Client: My target is a bacterial carrier domain-containing protein: MNREEVLKQLQSIFRDILKKDNVCIDESSTSKDVDGWDSLTHMQIIAQIEKHFGVRFNFREVIKFKNVGDLCSALLTKME

My starting nanobody is: EVQLVESGGGLVQPGGSLRLSCAASGVTLDILIMGWFRQAPGKGREFVATHWIPFGEARTNYADSVKGRFTISRDNAGNSVYLQMNSLRAEDTAVYYCLFVISVDPTSYEGRNYWGQGTQVTVSS

Where do they meet?

Consultant: Numbering each chain sequentially, the site spans target Ser31 to Val68, including hydrophobic Trp37, Met43, Phe59 and Ile63. The binder's CDR2 makes most of the contacts, joined by Asp30, Leu32 and Ile33 in CDR1 and Tyr109 in CDR3. All structures and outcomes here come from computation, with nothing measured in an assay. Each step is compared with the baseline, the best design so far.

Client: Take tyrosine in place of Trp52 and methionine in place of Gly56, both in CDR2. Trp52 lies against target Trp37, Asp38, Ser39 and His42, while Gly56 forms a backbone hydrogen bond with target Ile63. Should I expect binding to be kept, gained or lost?

Consultant: Likely lost, by a wide margin. No reliable pose emerges. A smaller ring or a crowded backbone could be responsible, but the two cannot be separated.

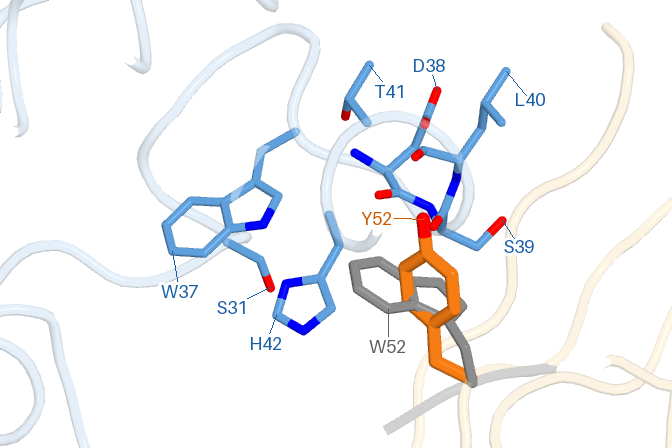
Tyrosine (orange) replacing Trp52 (gray), overlaid on the baseline pose, with target residues in blue, including Trp37, Ser39 and His42. In every panel, a dashed line is a polar contact in that particular model; the text follows the consensus of the predictions, so the two can differ.

Client: Gly111 in CDR3 only grazes target Met43. Does proline there compromise predicted binding?

Consultant: Yes, it does. Proline packs against Met43, but binder Asp30 loses its packing on target Arg60. The rigid ring may distort the loop.

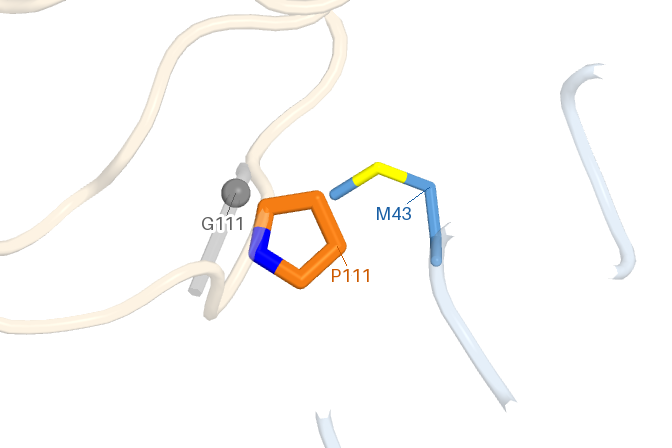
Proline replacing Gly111, beside target Met43.

Client: Consider glutamine in place of Leu32, which contacts target Met43 and Phe59, with serine in place of Gly56, backbone-bonded to target Ile63. Is the predicted binding stronger or weaker?

Consultant: Stronger, so both enter the baseline. Gln32 keeps leucine's partners. Ser56 retains the Ile63 bond and adds hydrogen bonds to the target's Phe65 backbone, although binder Thr50 loses its bond to target Ser39. A small hydroxyl plausibly suits that exposed backbone, but neither substitution can claim the credit alone.

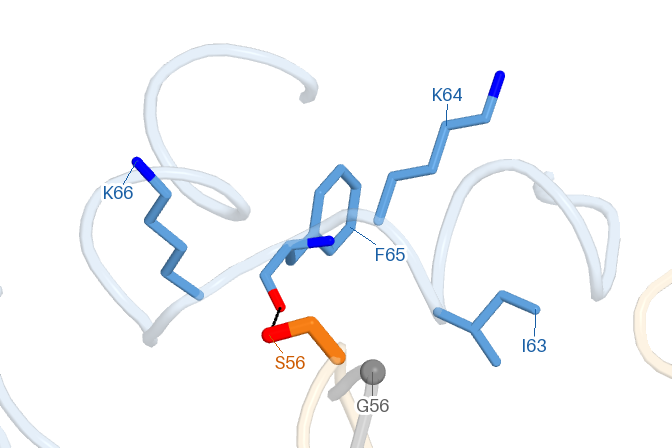
Serine replacing Gly56, near target Ile63, Lys64, Phe65 and Lys66.

Client: Ser103 in CDR3 brushes target Phe59. Is tyrosine there predicted to be harmful or helpful?

Consultant: Harmful, apparently. The new ring does rest against Phe59, so the contacts leave the decline unexplained.

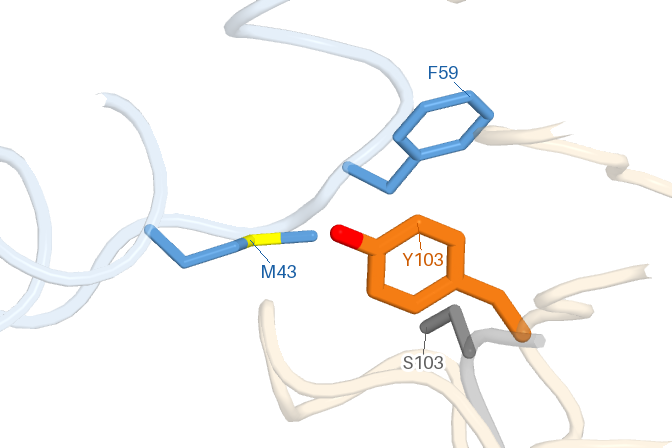
Tyrosine replacing Ser103, with target Met43 and Phe59.

Client: What about leucine in place of Phe55 and alanine in place of Ser56? Phe55 nestles among target Trp37, Val62 and Phe65 through Val68, while Ser56 bonds to the Ile63 and Phe65 backbone. Is that a predicted improvement or regression?

Consultant: A regression. Leucine reaches only Trp37, Phe65 and Asn67, and alanine keeps the backbone pairing but lacks the hydroxyl bond. Either loss could matter.

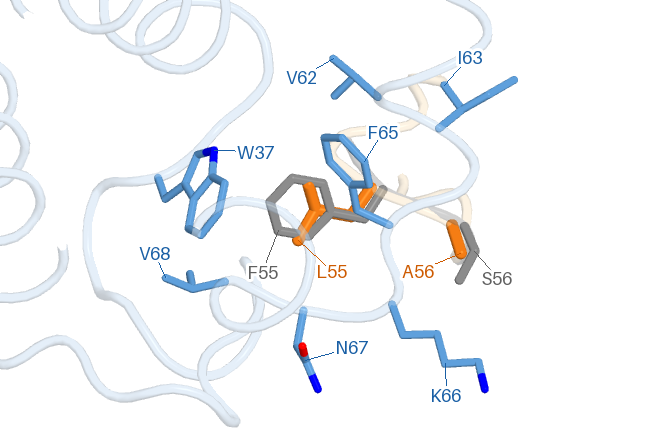
Leucine and alanine replacing Phe55 and Ser56, near target Trp37, Val62, Phe65 and Val68.

Client: Ile31 in CDR1 has marginal contact with target Phe59. Can lysine there be regarded as beneficial for modelled binding?

Consultant: No, it is severely detrimental, and the binder finds no convincing placement. Isoleucine may support the loop, or positive charge may be unwelcome near target Arg60 and Lys64.

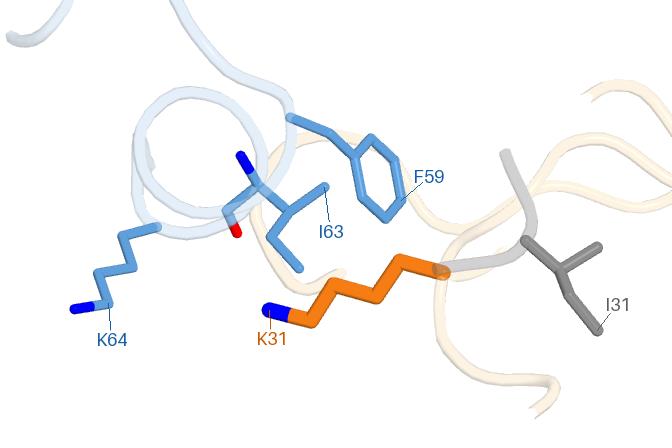
Lysine replacing Ile31, overlaid on the baseline pose, near target Phe59, Ile63 and Lys64.

Client: With tryptophan in place of Phe55, in that pocket by target Trp37 and Val62, is the variant expected to keep, gain or lose binding?

Consultant: Likely to lose a great deal. Tryptophan reaches target His42 and Leu71 but gives up Val62 and Lys66. Binder Ser56 loses its hydroxyl bond, and Tyr109 its packing on His42. The pocket seems sized for phenylalanine, with the larger ring disturbing its neighbours.

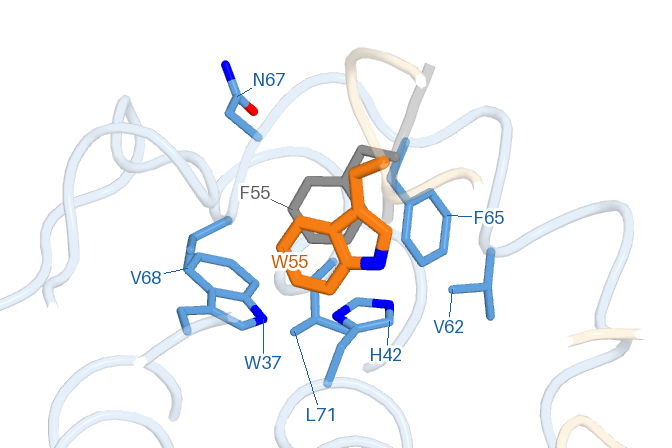
Tryptophan replacing Phe55, among target Trp37, His42, Val62, Phe65 and Leu71.

Client: Does alanine in place of Gly111, at the fringe of target Met43, compromise predicted binding?

Consultant: No, it improves it and joins the baseline. Alanine still only skims Met43, and binder Gln32 stops packing there, so contacts do not explain the gain. A methyl group might steady the loop without proline's backbone restrictions.

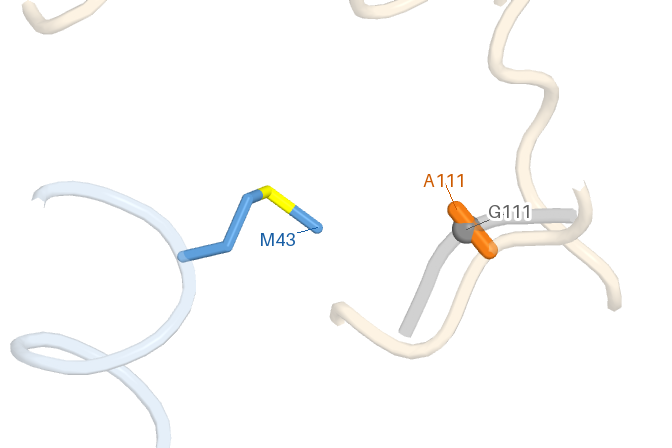
Alanine replacing Gly111, beside target Met43.

Client: Binder Arg59 in CDR2 now leans on target Lys32. Does asparagine there make a stronger or weaker binder in the predictions?

Consultant: Stronger, and it is carried forward. Asn59 keeps that contact and hydrogen-bonds to target Ser31. Binder Trp52 also gains Ser31, and framework Asn61 meets target Asp38. Removing a positive charge beside lysine, while offering a short polar group, probably helps.

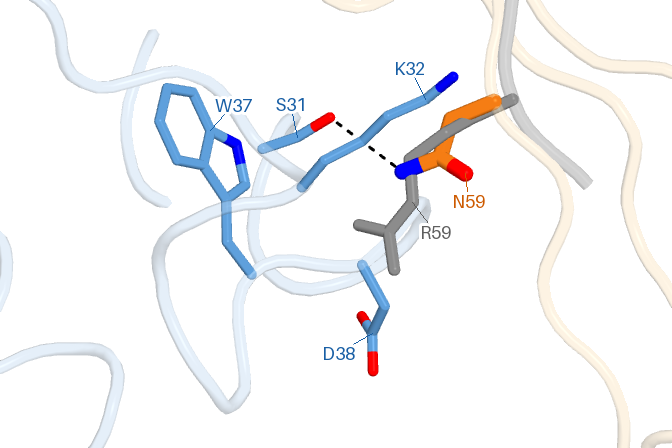
Asparagine replacing Arg59, near target Ser31, Lys32, Trp37 and Asp38.

Client: In this baseline, Thr50 in CDR2 packs against target Ser39 and hydrogen-bonds to it. Is isoleucine there harmful or helpful to predicted binding?

Consultant: Very harmful, apparently, with no dependable pose. Isoleucine removes the hydroxyl and adds bulk, presumably a poor match for the small, polar serine.

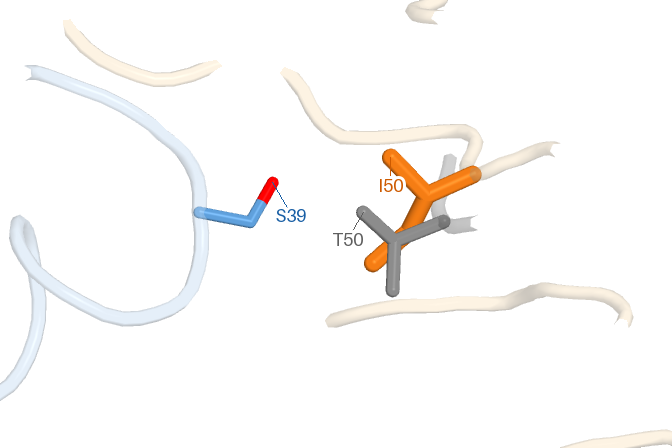
Isoleucine replacing Thr50, beside target Ser39.

Client: Ser108 in CDR3 lightly touches target Arg56 through Phe59. Is aspartate there a predicted improvement or regression?

Consultant: A large regression, leaving the pose uncertain. Although Arg56 offers an opposite charge, there may be too little room beside the target's backbone.

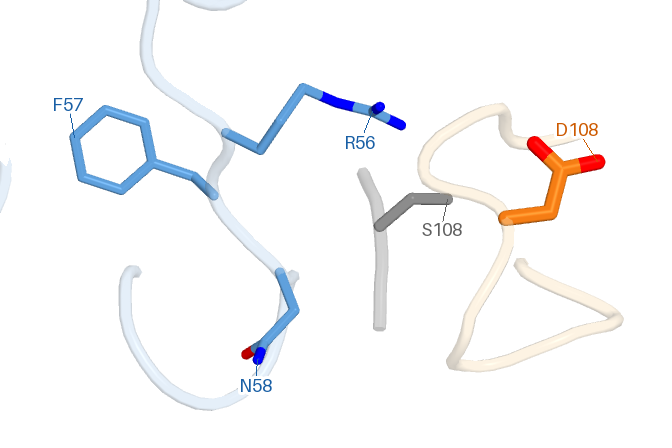
Aspartate replacing Ser108, overlaid on the baseline pose, near target Arg56, Phe57 and Asn58.

Client: Pro54 in CDR2 rests on target Ser31. Can leucine there be regarded as beneficial for predicted engagement?

Consultant: No, it is detrimental. Leucine contacts target Trp37 and His42 instead, while binder Phe55 loses Val62 and Val68, and Trp52 loses Ser31. Proline probably shapes the turn that seats those aromatic rings.

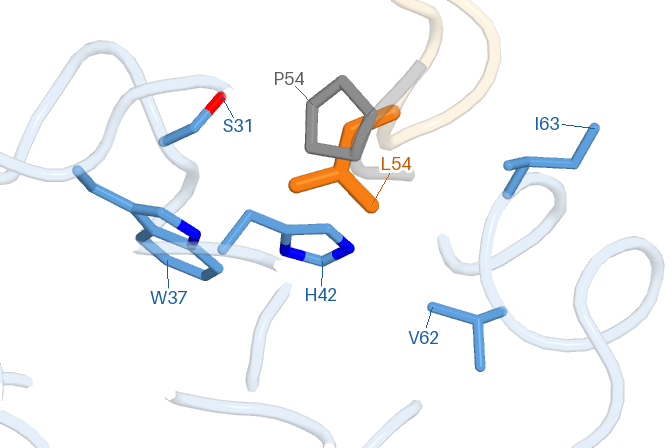
Leucine replacing Pro54, near target Ser31, Trp37, His42, Val62 and Ile63.

Client: Leu29 in CDR1 has no consistent target contact. With glycine there, is binding expected to be kept, gained or lost?

Consultant: Likely kept at about the same level, so the baseline retains leucine. Glycine makes no lasting contact either, suggesting this side chain contributes little to the interface.

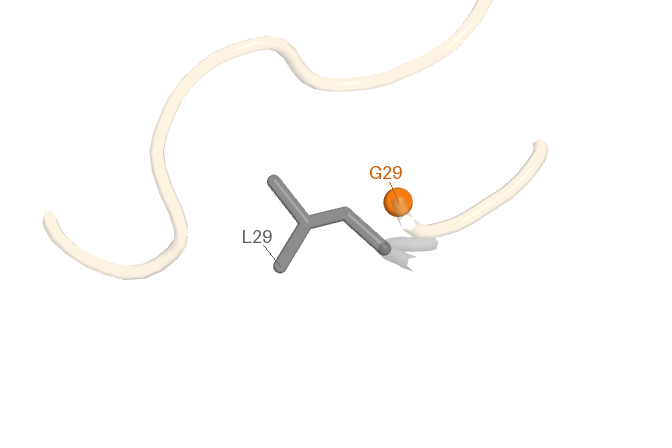
Glycine replacing Leu29, with no target residue close enough to draw.

Client: Pro106 in CDR3 just reaches target Asn58. Does leucine there compromise predicted binding?

Consultant: Yes, drastically, and no trustworthy complex forms in the prediction. With so little direct contact, proline's value may lie in shaping the loop that presents binder Tyr109.

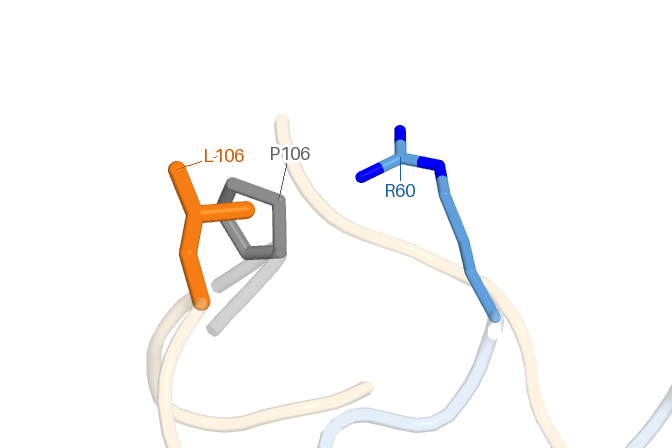
Leucine replacing Pro106, overlaid on the baseline pose, near target Arg60.

Client: Take tyrosine in place of Asn59, which engages target Ser31 and Lys32, and phenylalanine in place of Ser108, which skirts target Arg56 through Phe59. Is predicted binding stronger or weaker?

Consultant: Far weaker, without a settled pose. Either ring could crowd its surroundings. That would fit the earlier preference for smaller residues at both positions, though blame cannot be assigned.

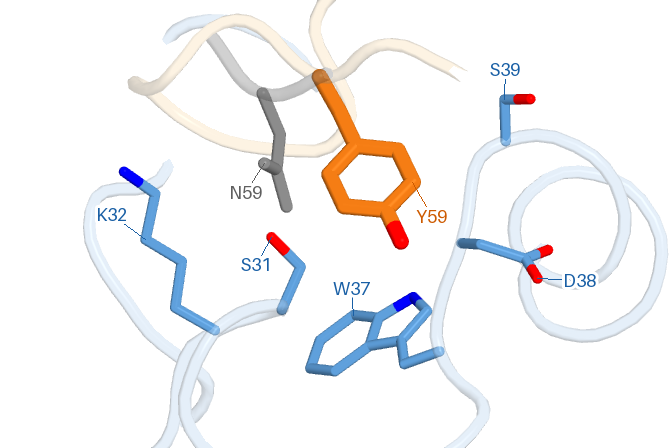
Tyrosine replacing Asn59, overlaid on the baseline pose, near target Ser31, Lys32 and Asp38.

Client: And serine in place of Pro54, against target Ser31, with asparagine in place of Ser103, at the edge of target Phe59? Is the pair predicted to be harmful or helpful?

Consultant: Very harmful, apparently. Ser54 only brushes Ser31 and His42, and Asn103 stays marginal to Phe59. Binder Ser56 gains bonds to the target's Ile63 and Lys64 backbone, but these do not compensate. A looser turn without proline is plausible, though Asn103 may contribute.

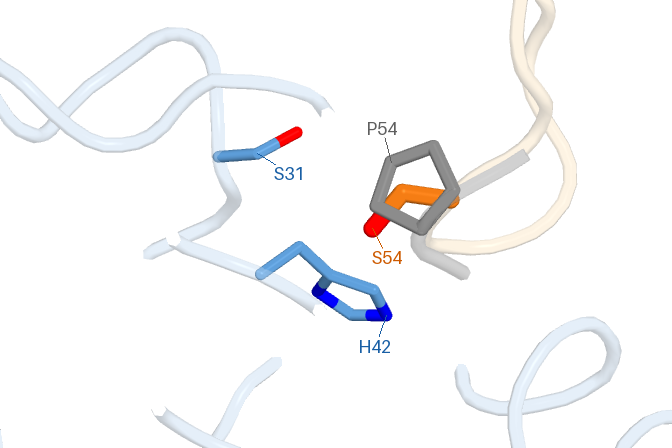
Serine replacing Pro54, near target Ser31 and His42.

Client: Which design comes out best overall?

Consultant: The one carrying Gln32, Ser56, Asn59 and Ala111, predicted to bind far better than the start, with a confidently modelled interface: EVQLVESGGGLVQPGGSLRLSCAASGVTLDIQIMGWFRQAPGKGREFVATHWIPFSEANTNYADSVKGRFTISRDNAGNSVYLQMNSLRAEDTAVYYCLFVISVDPTSYEARNYWGQGTQVTVSS

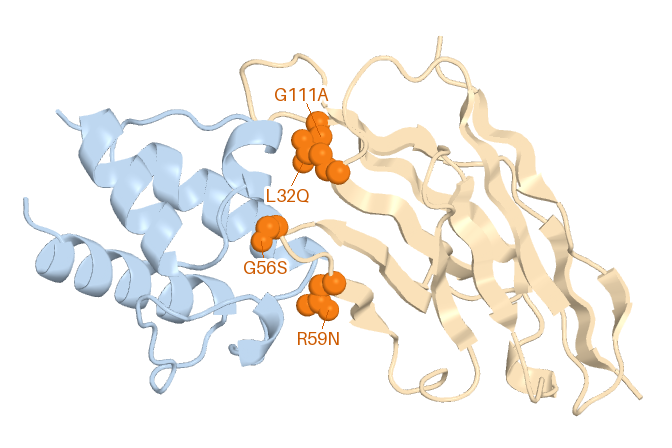
The final complex, with the target pale blue, the binder pale orange and side chains that differ from the start as orange spheres.

Client: What does this target want from a binder?

Consultant: The predictions favor an aromatic core. Binder Phe55 fills the pocket by target Trp37, Val62 and Val68, apparently positioned by Pro54, while Trp52 covers target Trp37 through Ser39 and His42. Binder Tyr109, never varied, hydrogen-bonds to His42 and lies against target Met43, Ile46 and Phe59.

Around that core, they favor compact polar side chains: Thr50 for target Ser39, Asn59 for target Ser31, and Ser56 for the target's Phe65 backbone, though Ser56 only arrived alongside Gln32. Binder Asp30 and Glu57, also unvaried, form salt bridges with target Arg60 and Lys32. Among the binder's lightly contacting positions, they favor Ile31, Pro106, serine at 103 and 108, and alanine at 111.

They disfavor enlarging Phe55, replacing either proline, putting a hydrophobic side chain at 50, and adding charge at 31 or 108. Extra packing alone is a poor guide, since both Tyr103 and Pro111 add contact yet lower predicted binding.